Client: The target is a TIGR03757 family integrating conjugative element protein from Rhodocyclales. Its site is mostly helical, with adjoining loops.

Target: MNATMRRLVASVTCATALPSVQAQERVEIFQLSTQLLRGTGTATVYHVDGMERINATLSAGLPSDPVQAEAVARRRFEALTDTDRQAIGASARGLTAAMNYRLTKVPAIVFDGAAVVYGVENVDQARAIYRTWRAQGGR

Starting nanobody: QVQLQESGGGLVQPGGSLRLSCAASGSTTVIRTVGWYRQPPGKQREWVATIIEEFPAWYADSVKGRFAISRDNAKNTVYLQMNDLKPEDTAVYYCNAISSNGLSWGQGTQVTVSS

Structure prediction before any mutation:
């Protein structure tokens, strides 16, 4: 990744707003399924724990005997639906994007592929932080 | 926070094999989900394989049948066995883990398959 990914500390940091009028920022959200984010709007949302959620489903109510448990789990794995497999793929794509941004925490809100705001659950609040950071020359 | 370190990369001829390791250290004692990713020269990073606990692994189509992921919980380490390596497998390989609202990445290990 050639561009420097700037980390913006949560919620109390002023961020730069863009100096010119342009289309609304490209927003990518990286979160766990259990985290509650507000104001997501048309943002791309990545649930990076999709594979761990599948694990919980596969593991539910397994027999105590290890051999039987493995056989049941394998059968459940093989019976995953197309919807389940698509969720696995989406989680993998989200983790790939998170790696490209070198994100270290969730929730993370990435603006324009240029800056990340951590620990803010309201996208509009994060956007304000980003815009202030950009207005101050952001880098 | 979990710290990850990849190792096992190197120079290998086409058709050869390498075994990568992803070792975890830090305050977290168990890695539940580990993914392997790679960045080919001049390309974006791409997903390779994922293992969750002891369940069967998921693989990208380009590596199915050639790569195998496994884990050693006693060493808190995940392995990527790469067989029948091809020039297009040349990349920096990274592992990641998810823990406690955190994302952990290693520094990467270079795999070069001579053309």
């Amino acid at each position: 990744m050639n561009a420097t990914m700037r980390r913006l500390v949560a919620s109390v940091t002023c961020a730069t707003a863009l100096p010119s009028v342009q289309a609304q920022e490209r927003v990518e959200i990286f979160q766990l399924s259990t985290q509650l984010l507000r104001g997501t709007g048309t943002a791309t949302v990545y649930h990076v724990d999709g594979m761990e959620r599948i694990n919980a489903t596969l593991s539910a109510g397994l027999p105590s005997d290890p051999v039987q448990a493995e056989a049941v789990a394998r059968r459940r794995f093989e019976a995953l639906t197309d919807t389940d497999r698509q969720a696995i793929g989406a989680s993998a794509r989200g983790l790939t994007a998170a790696m490209n941004y070198r994100l270290t925490k969730v929730p993370a809100i990435v603006f324009d592929g240029a800056a990340v705001v951590y620990g803010v659950e309201n996208v509009d609040q994060a956007r304000a932080i980003y815009r202030t950071w950009r207005a101050q020359g952001g880098r | 926070q979990v710290q990850l370190q990849e190792s096992g990369g190197g120079l290998v001829q086409p058709g050869g094999s390498l075994r990568l390791s992803c070792a975890a250290s830090g305050s977290t004692t168990v890695i539940r989900t580990v993914g392997w990713y790679r960045q080919p020269p001049g390309k974006q990073r791409e997903w390779v394989a994922t293992i969750i606990e002891e369940f069967p692994a998921w693989y990208a189509d380009s590596v199915k049948g050639r790569f195998a992921i496994s884990r050693d919980n006693a060493k808190n380490t995940v392995y990527l066995q790469m067989n029948d390596l091809k020039p297009e497998d040349t990349a920096v390989y990274y592992c990641n883990a998810i823990s406690s609202n955190g994302l952990s990445w290693g520094q990467g290990t270079q795999v070069t398959v001579s053309s």

Consultant: Numbering is sequential along each chain. All structures and outcomes here are predictions, which real binding may not follow.

Client: What do the swaps T33K in CDR1 and W58I in CDR2 do?

Consultant: Computed binding goes down sharply. Binder Thr33 hydrogen-bonds to target Glu52, and binder Trp58 covers target Ile54, Phe77 and Ile88. The variant has no reliable placement, so blame is unclear.

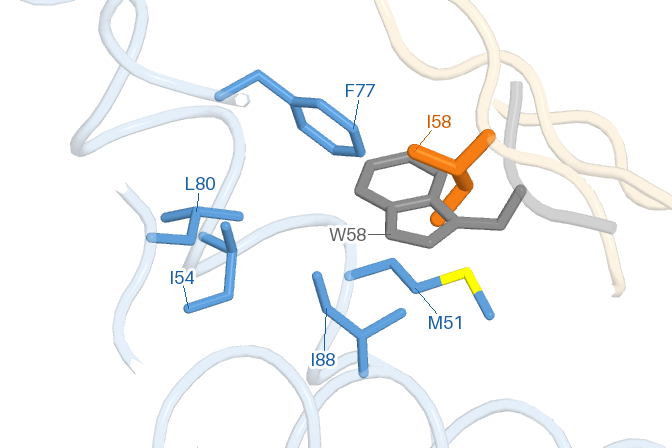
W58I near target Ile54, Phe77 and Ile88, with old side chains gray, new ones orange and target residues blue. Each close-up shows one of several predicted models, with close polar atoms joined by dashes; the text counts only contacts that most of the models share.

Client: And E54F and P56I in CDR2, with I98L in CDR3?

Consultant: They are predicted to be beneficial, becoming the incumbent. Binder Phe54 reaches target Ser59, Leu62 and Ala73, where glutamate had no steady partner. Binder Ile56 adds target Ala73 to Phe77, while binder Leu98 trades target Leu95 for Leu32 and Asp49. Extra hydrophobic burial plausibly helps.

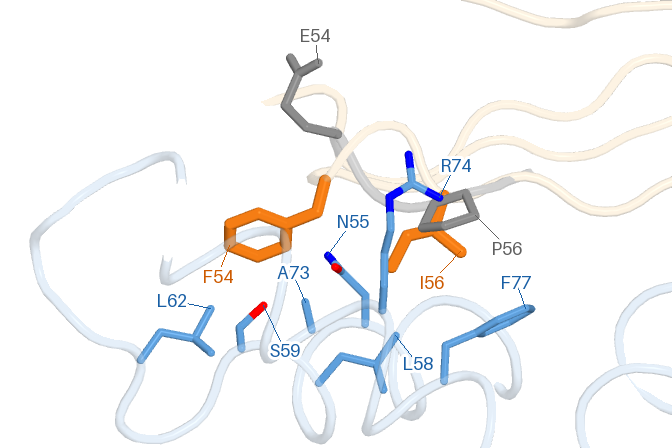
P56I and E54F near target Leu62, Ala73 and Phe77.

Client: R32H in CDR1, with T50F and I52Q in CDR2?

Consultant: Predicted affinity decreases greatly. Binder Arg32 salt-bridges target Glu52, and binder Thr50 and Ile52 meet target Met51 and Asn55 respectively. No trustworthy complex emerges to explain the loss.

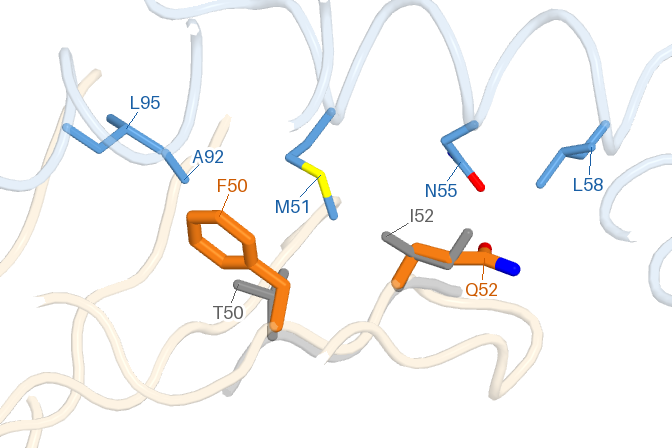
I52Q and T50F near target Met51 and Asn55.

Client: N96T and L103N, both in CDR3?

Consultant: The pair ranks far lower, with its placement uncertain. Binder Asn96 only grazes target Leu95, but binder Leu103 lies against target Leu103 and pairs backbones with target Thr104. Polar asparagine may suit that spot poorly.

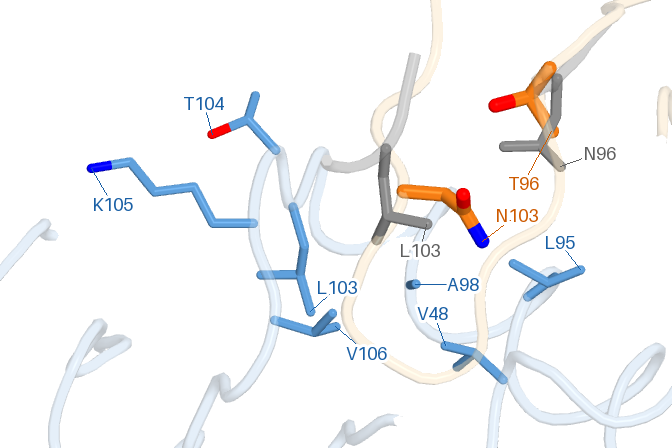
L103N and N96T, laid onto the earlier pose, near target Leu95, Leu103 and Thr104.

Client: E53S in CDR2, with W58I?

Consultant: This step is predicted to be advantageous and is kept. Binder Ser53 loses glutamate's hydrogen bond to target Asn55, though binder Ile52 gains one through backbone. Binder Ile58 retains target Met51 and Phe77 but releases Ile88. Isoleucine evidently can fit here, casting suspicion on T33K earlier.

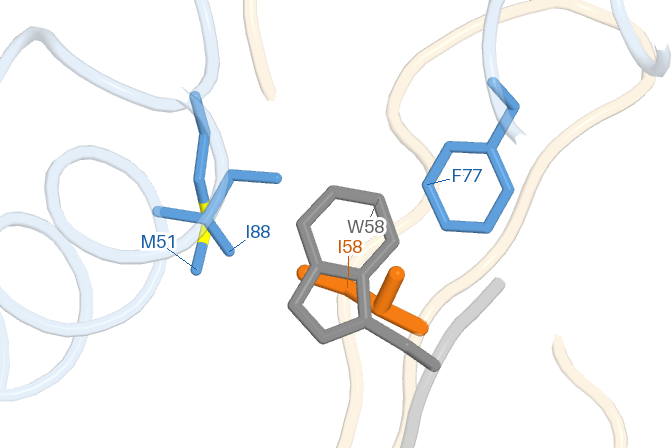
W58I near target Met51, Phe77 and Ile88.

Client: I56L with CDR3's N101R?

Consultant: Computed binding goes down. Binder Leu56 keeps target Ala73, Arg74 and Phe77 but loses Leu58, perhaps through its different branching. Binder Arg101, like asparagine, only skims the target loop.

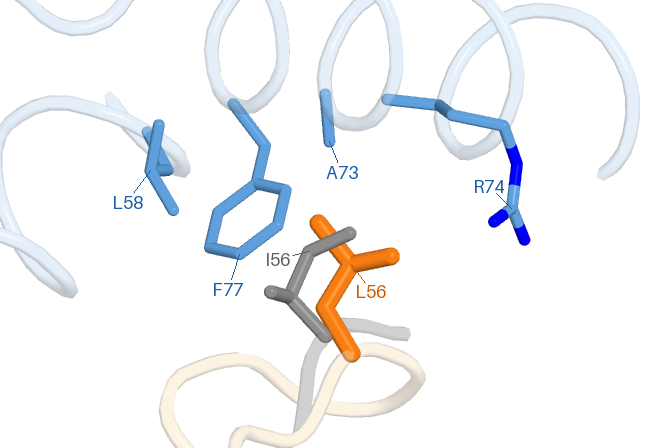
I56L near target Leu58, Ala73 and Phe77.

Client: T33V, I56G and L98I?

Consultant: They are predicted to be very damaging. Binder Val33 lacks threonine's hydroxyl, and the hydrogen bonds to target Glu52 vanish. Binder Gly56 has no side chain to cover target Phe77, and binder Ile98 merely brushes target Leu32.

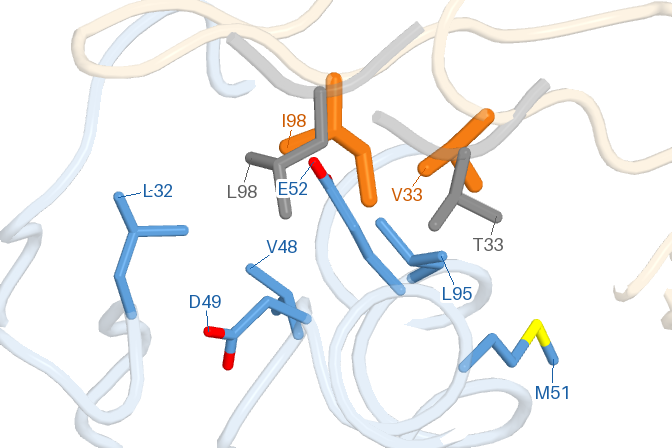
L98I and T33V near target Leu32, Asp49 and Glu52.

Client: I56T and L98E?

Consultant: That ranks lower. The smaller binder Thr56 keeps only target Phe77. Binder Glu98 loses target Leu32 and sits against target Asp49, where like charges may repel.

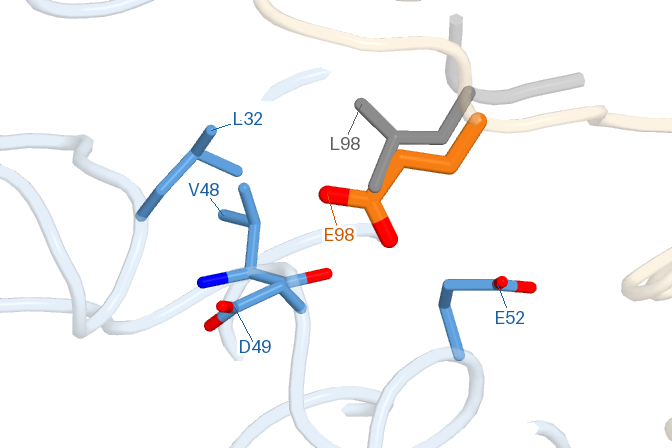
L98E near target Leu32 and Asp49.

Client: T33L, I52A and I58W?

Consultant: Predicted affinity decreases. Binder Leu33 gives up the hydrogen bonds to target Glu52, and binder Ala52 loses target Ile54. Binder Trp58 covers more surface, but the pose shifts and binder Ile56 leaves target Arg74 and Phe77.

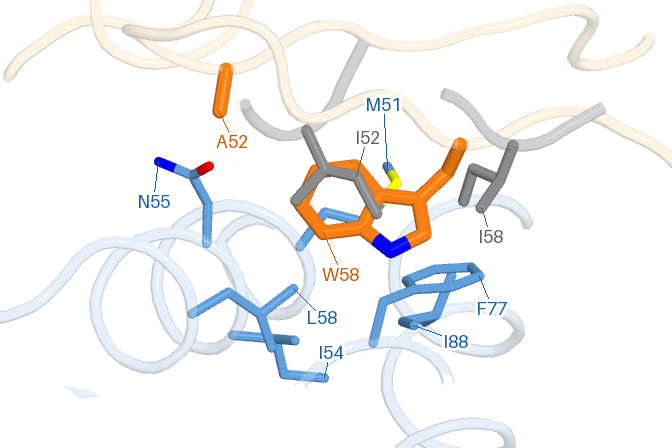
I58W and I52A near target Ile54, Asn55 and Phe77.

Client: I52L and A57G in CDR2, with N101G?

Consultant: Computed binding goes up, giving a new incumbent. Binder Leu52 keeps target Asn55 and trades Ile54 for Leu58 and Phe77, while binder Ser53 gains a backbone hydrogen bond to target Asn55. The glycines make little contact, though they may ease the backbone.

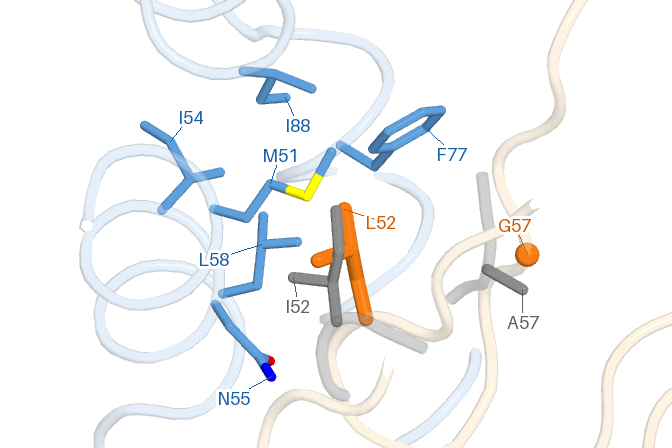
I52L and A57G near target Asn55, Leu58 and Phe77.

Client: L52A and L98T?

Consultant: These are predicted to be neutral, so the incumbent stays. Binder Ala52 releases target Leu58 and Phe77, and binder Thr98 moves from target Leu32 and Asp49 to Leu95. New hydrogen bonds, including one between the backbones of binder Gly101 and target Val106, may compensate.

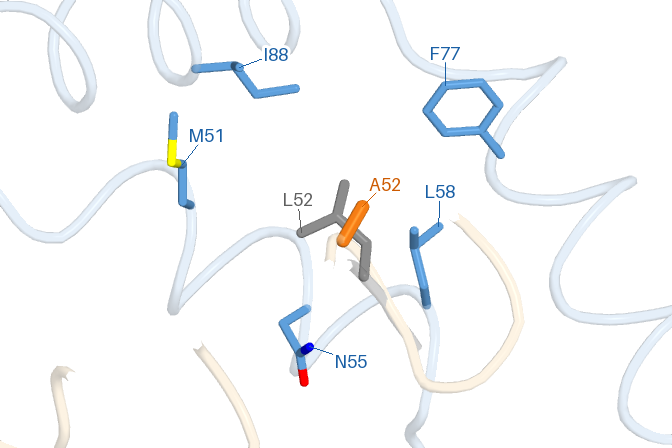
L52A near target Asn55, Leu58 and Phe77.

Client: R32K with CDR2's F55N?

Consultant: The pair ranks higher and is carried forward. Yet binder Lys32 loses the salt bridge to target Glu52, and binder Asn55 leaves target Ala69 and Glu70. Binder Ser53 adds a hydrogen bond to target Asn55 and binder Phe54 regains target Leu62, but the contacts explain little.

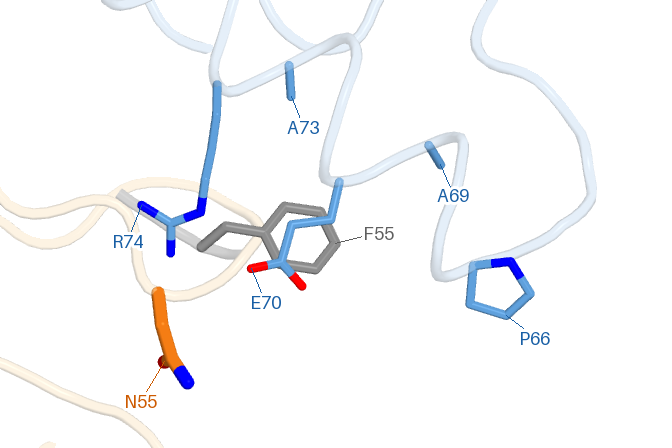
F55N near target Ala69, Glu70 and Arg74.

Client: T50M, S53Y and I56Q?

Consultant: They are predicted to be strongly deleterious. Binder Met50 still meets target Met51. Binder Tyr53 reaches target Ser59 and Leu62 but loses serine's hydrogen bond to target Asn55, while polar binder Gln56 abandons target Ala73 and Arg74.

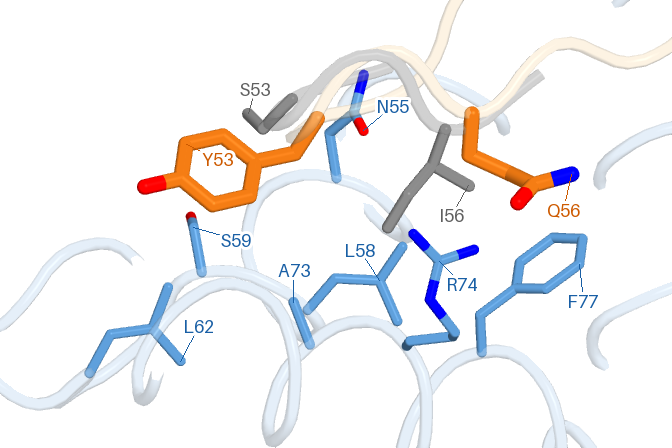
S53Y and I56Q near target Asn55, Leu62 and Phe77.

Client: S53T, N55Q and L103S?

Consultant: Computed binding goes down. Binder Thr53 trades a hydrogen bond to target Asn55 for one to Ser59, and binder Gln55 stays peripheral. Binder Ser103 loses leucine's packing and backbone pairing with target Thr104, a plausible cost.

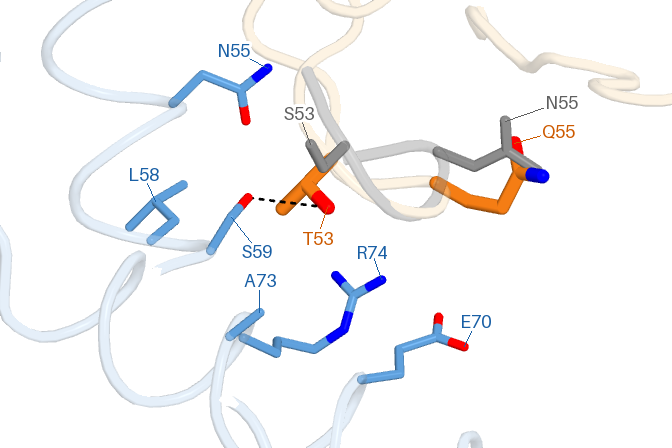
S53T and N55Q near target Asn55, Ser59 and Arg74.

Client: L52A, N55D and L98I?

Consultant: This step ranks much lower. Binder Ala52 loosens from target Asn55, and binder Asp55 only grazes target Arg74. Binder Ile98 keeps target Val48 and adds Leu95 but drops Leu32, Asp49 and Glu52. Since L52A appeared in a neutral pair, the other swaps are likelier suspects.

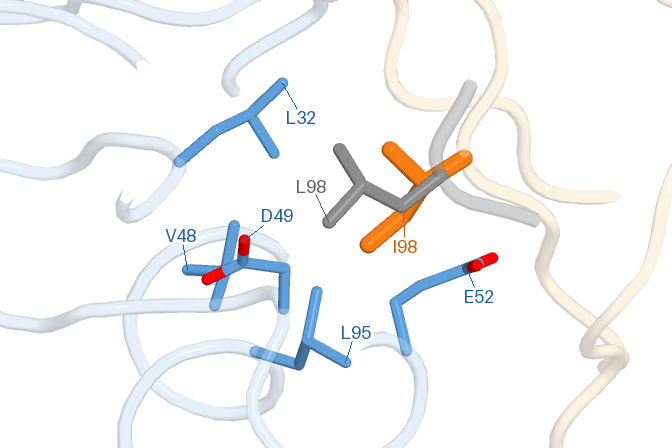
L98I near target Leu32, Val48 and Leu95.

Client: N55W, G57M and L103T?

Consultant: Predicted affinity decreases steeply, and the model cannot settle on a complex. Bulk replaces two small binder residues that hardly reach the target, while binder Leu103 is removed from beside target Leu103, Thr104 and Lys105. Either could matter.

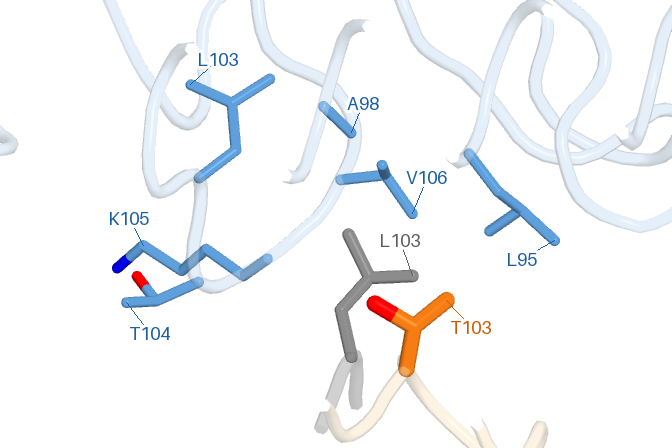
L103T near target Leu103, Thr104 and Lys105.

Client: F54G and I58L?

Consultant: Computed binding goes down greatly. Binder Leu58 keeps target Phe77 and Ile88, but binder Gly54 forfeits the ring's packing against target Leu62, Ala69, Glu70 and Ala73, the likelier cause.

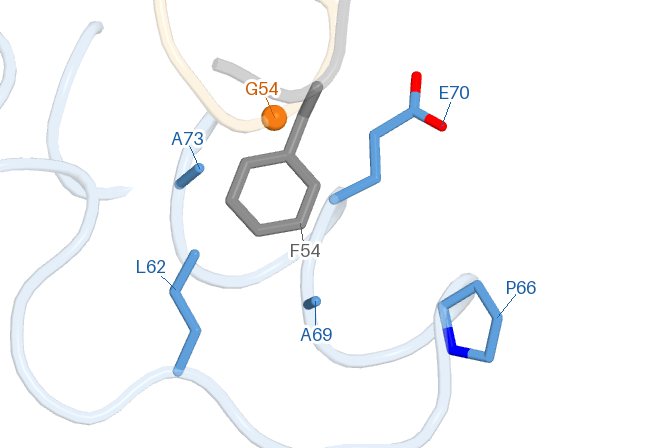
F54G near target Leu62, Ala69 and Ala73.

Client: S53T and N55W?

Consultant: They are predicted to be damaging. Binder Thr53 gains target Leu58 but again loses a hydrogen bond to target Asn55. Binder Trp55 leans on target Glu70, apparently without compensating.

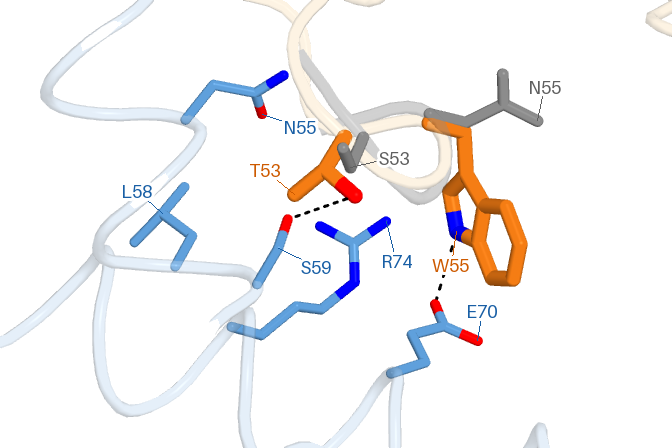
S53T and N55W near target Asn55, Leu58 and Glu70.

Client: Which design is best overall?

Consultant: The incumbent from the R32K and F55N step, which ranks far higher than the start and has a confidently predicted interface.

Final sequence: QVQLQESGGGLVQPGGSLRLSCAASGSTTVIKTVGWYRQPPGKQREWVATILSFNIGIYADSVKGRFAISRDNAKNTVYLQMNDLKPEDTAVYYCNALSSGGLSWGQGTQVTVSS

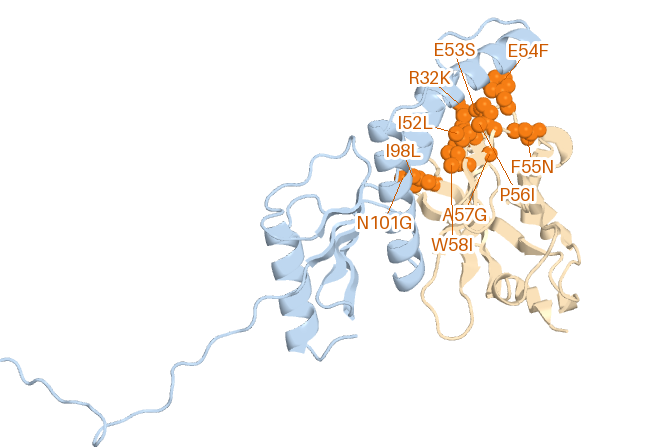
The final complex, target pale blue and binder pale orange, with side chains that differ from the start as orange spheres.

Client: So what does this target want?

Consultant: Since swaps came in groups, individual preferences are inferred. The predictions favor hydrophobic CDR2 side chains against the helices: binder Phe54 by target Leu62 and Ala73, and binder Ile56 and Ile58 around target Phe77. They favor small hydroxyl residues at binder 33 and 53, hydrogen-bonding to target Glu52 and Asn55. In CDR3 they favor binder Leu98 by target Leu32 and Val48, and binder Leu103 by target Leu103 and Thr104. The unchanged binder framework residues Tyr37, Arg45, Tyr94 and Trp105 surround target Met99.

In the binder, they disfavor losing the hydroxyl at 33 or the ring at 54, enlarging 53, placing small or polar residues at 56 or 103, and putting an acid at 98 beside target Asp49.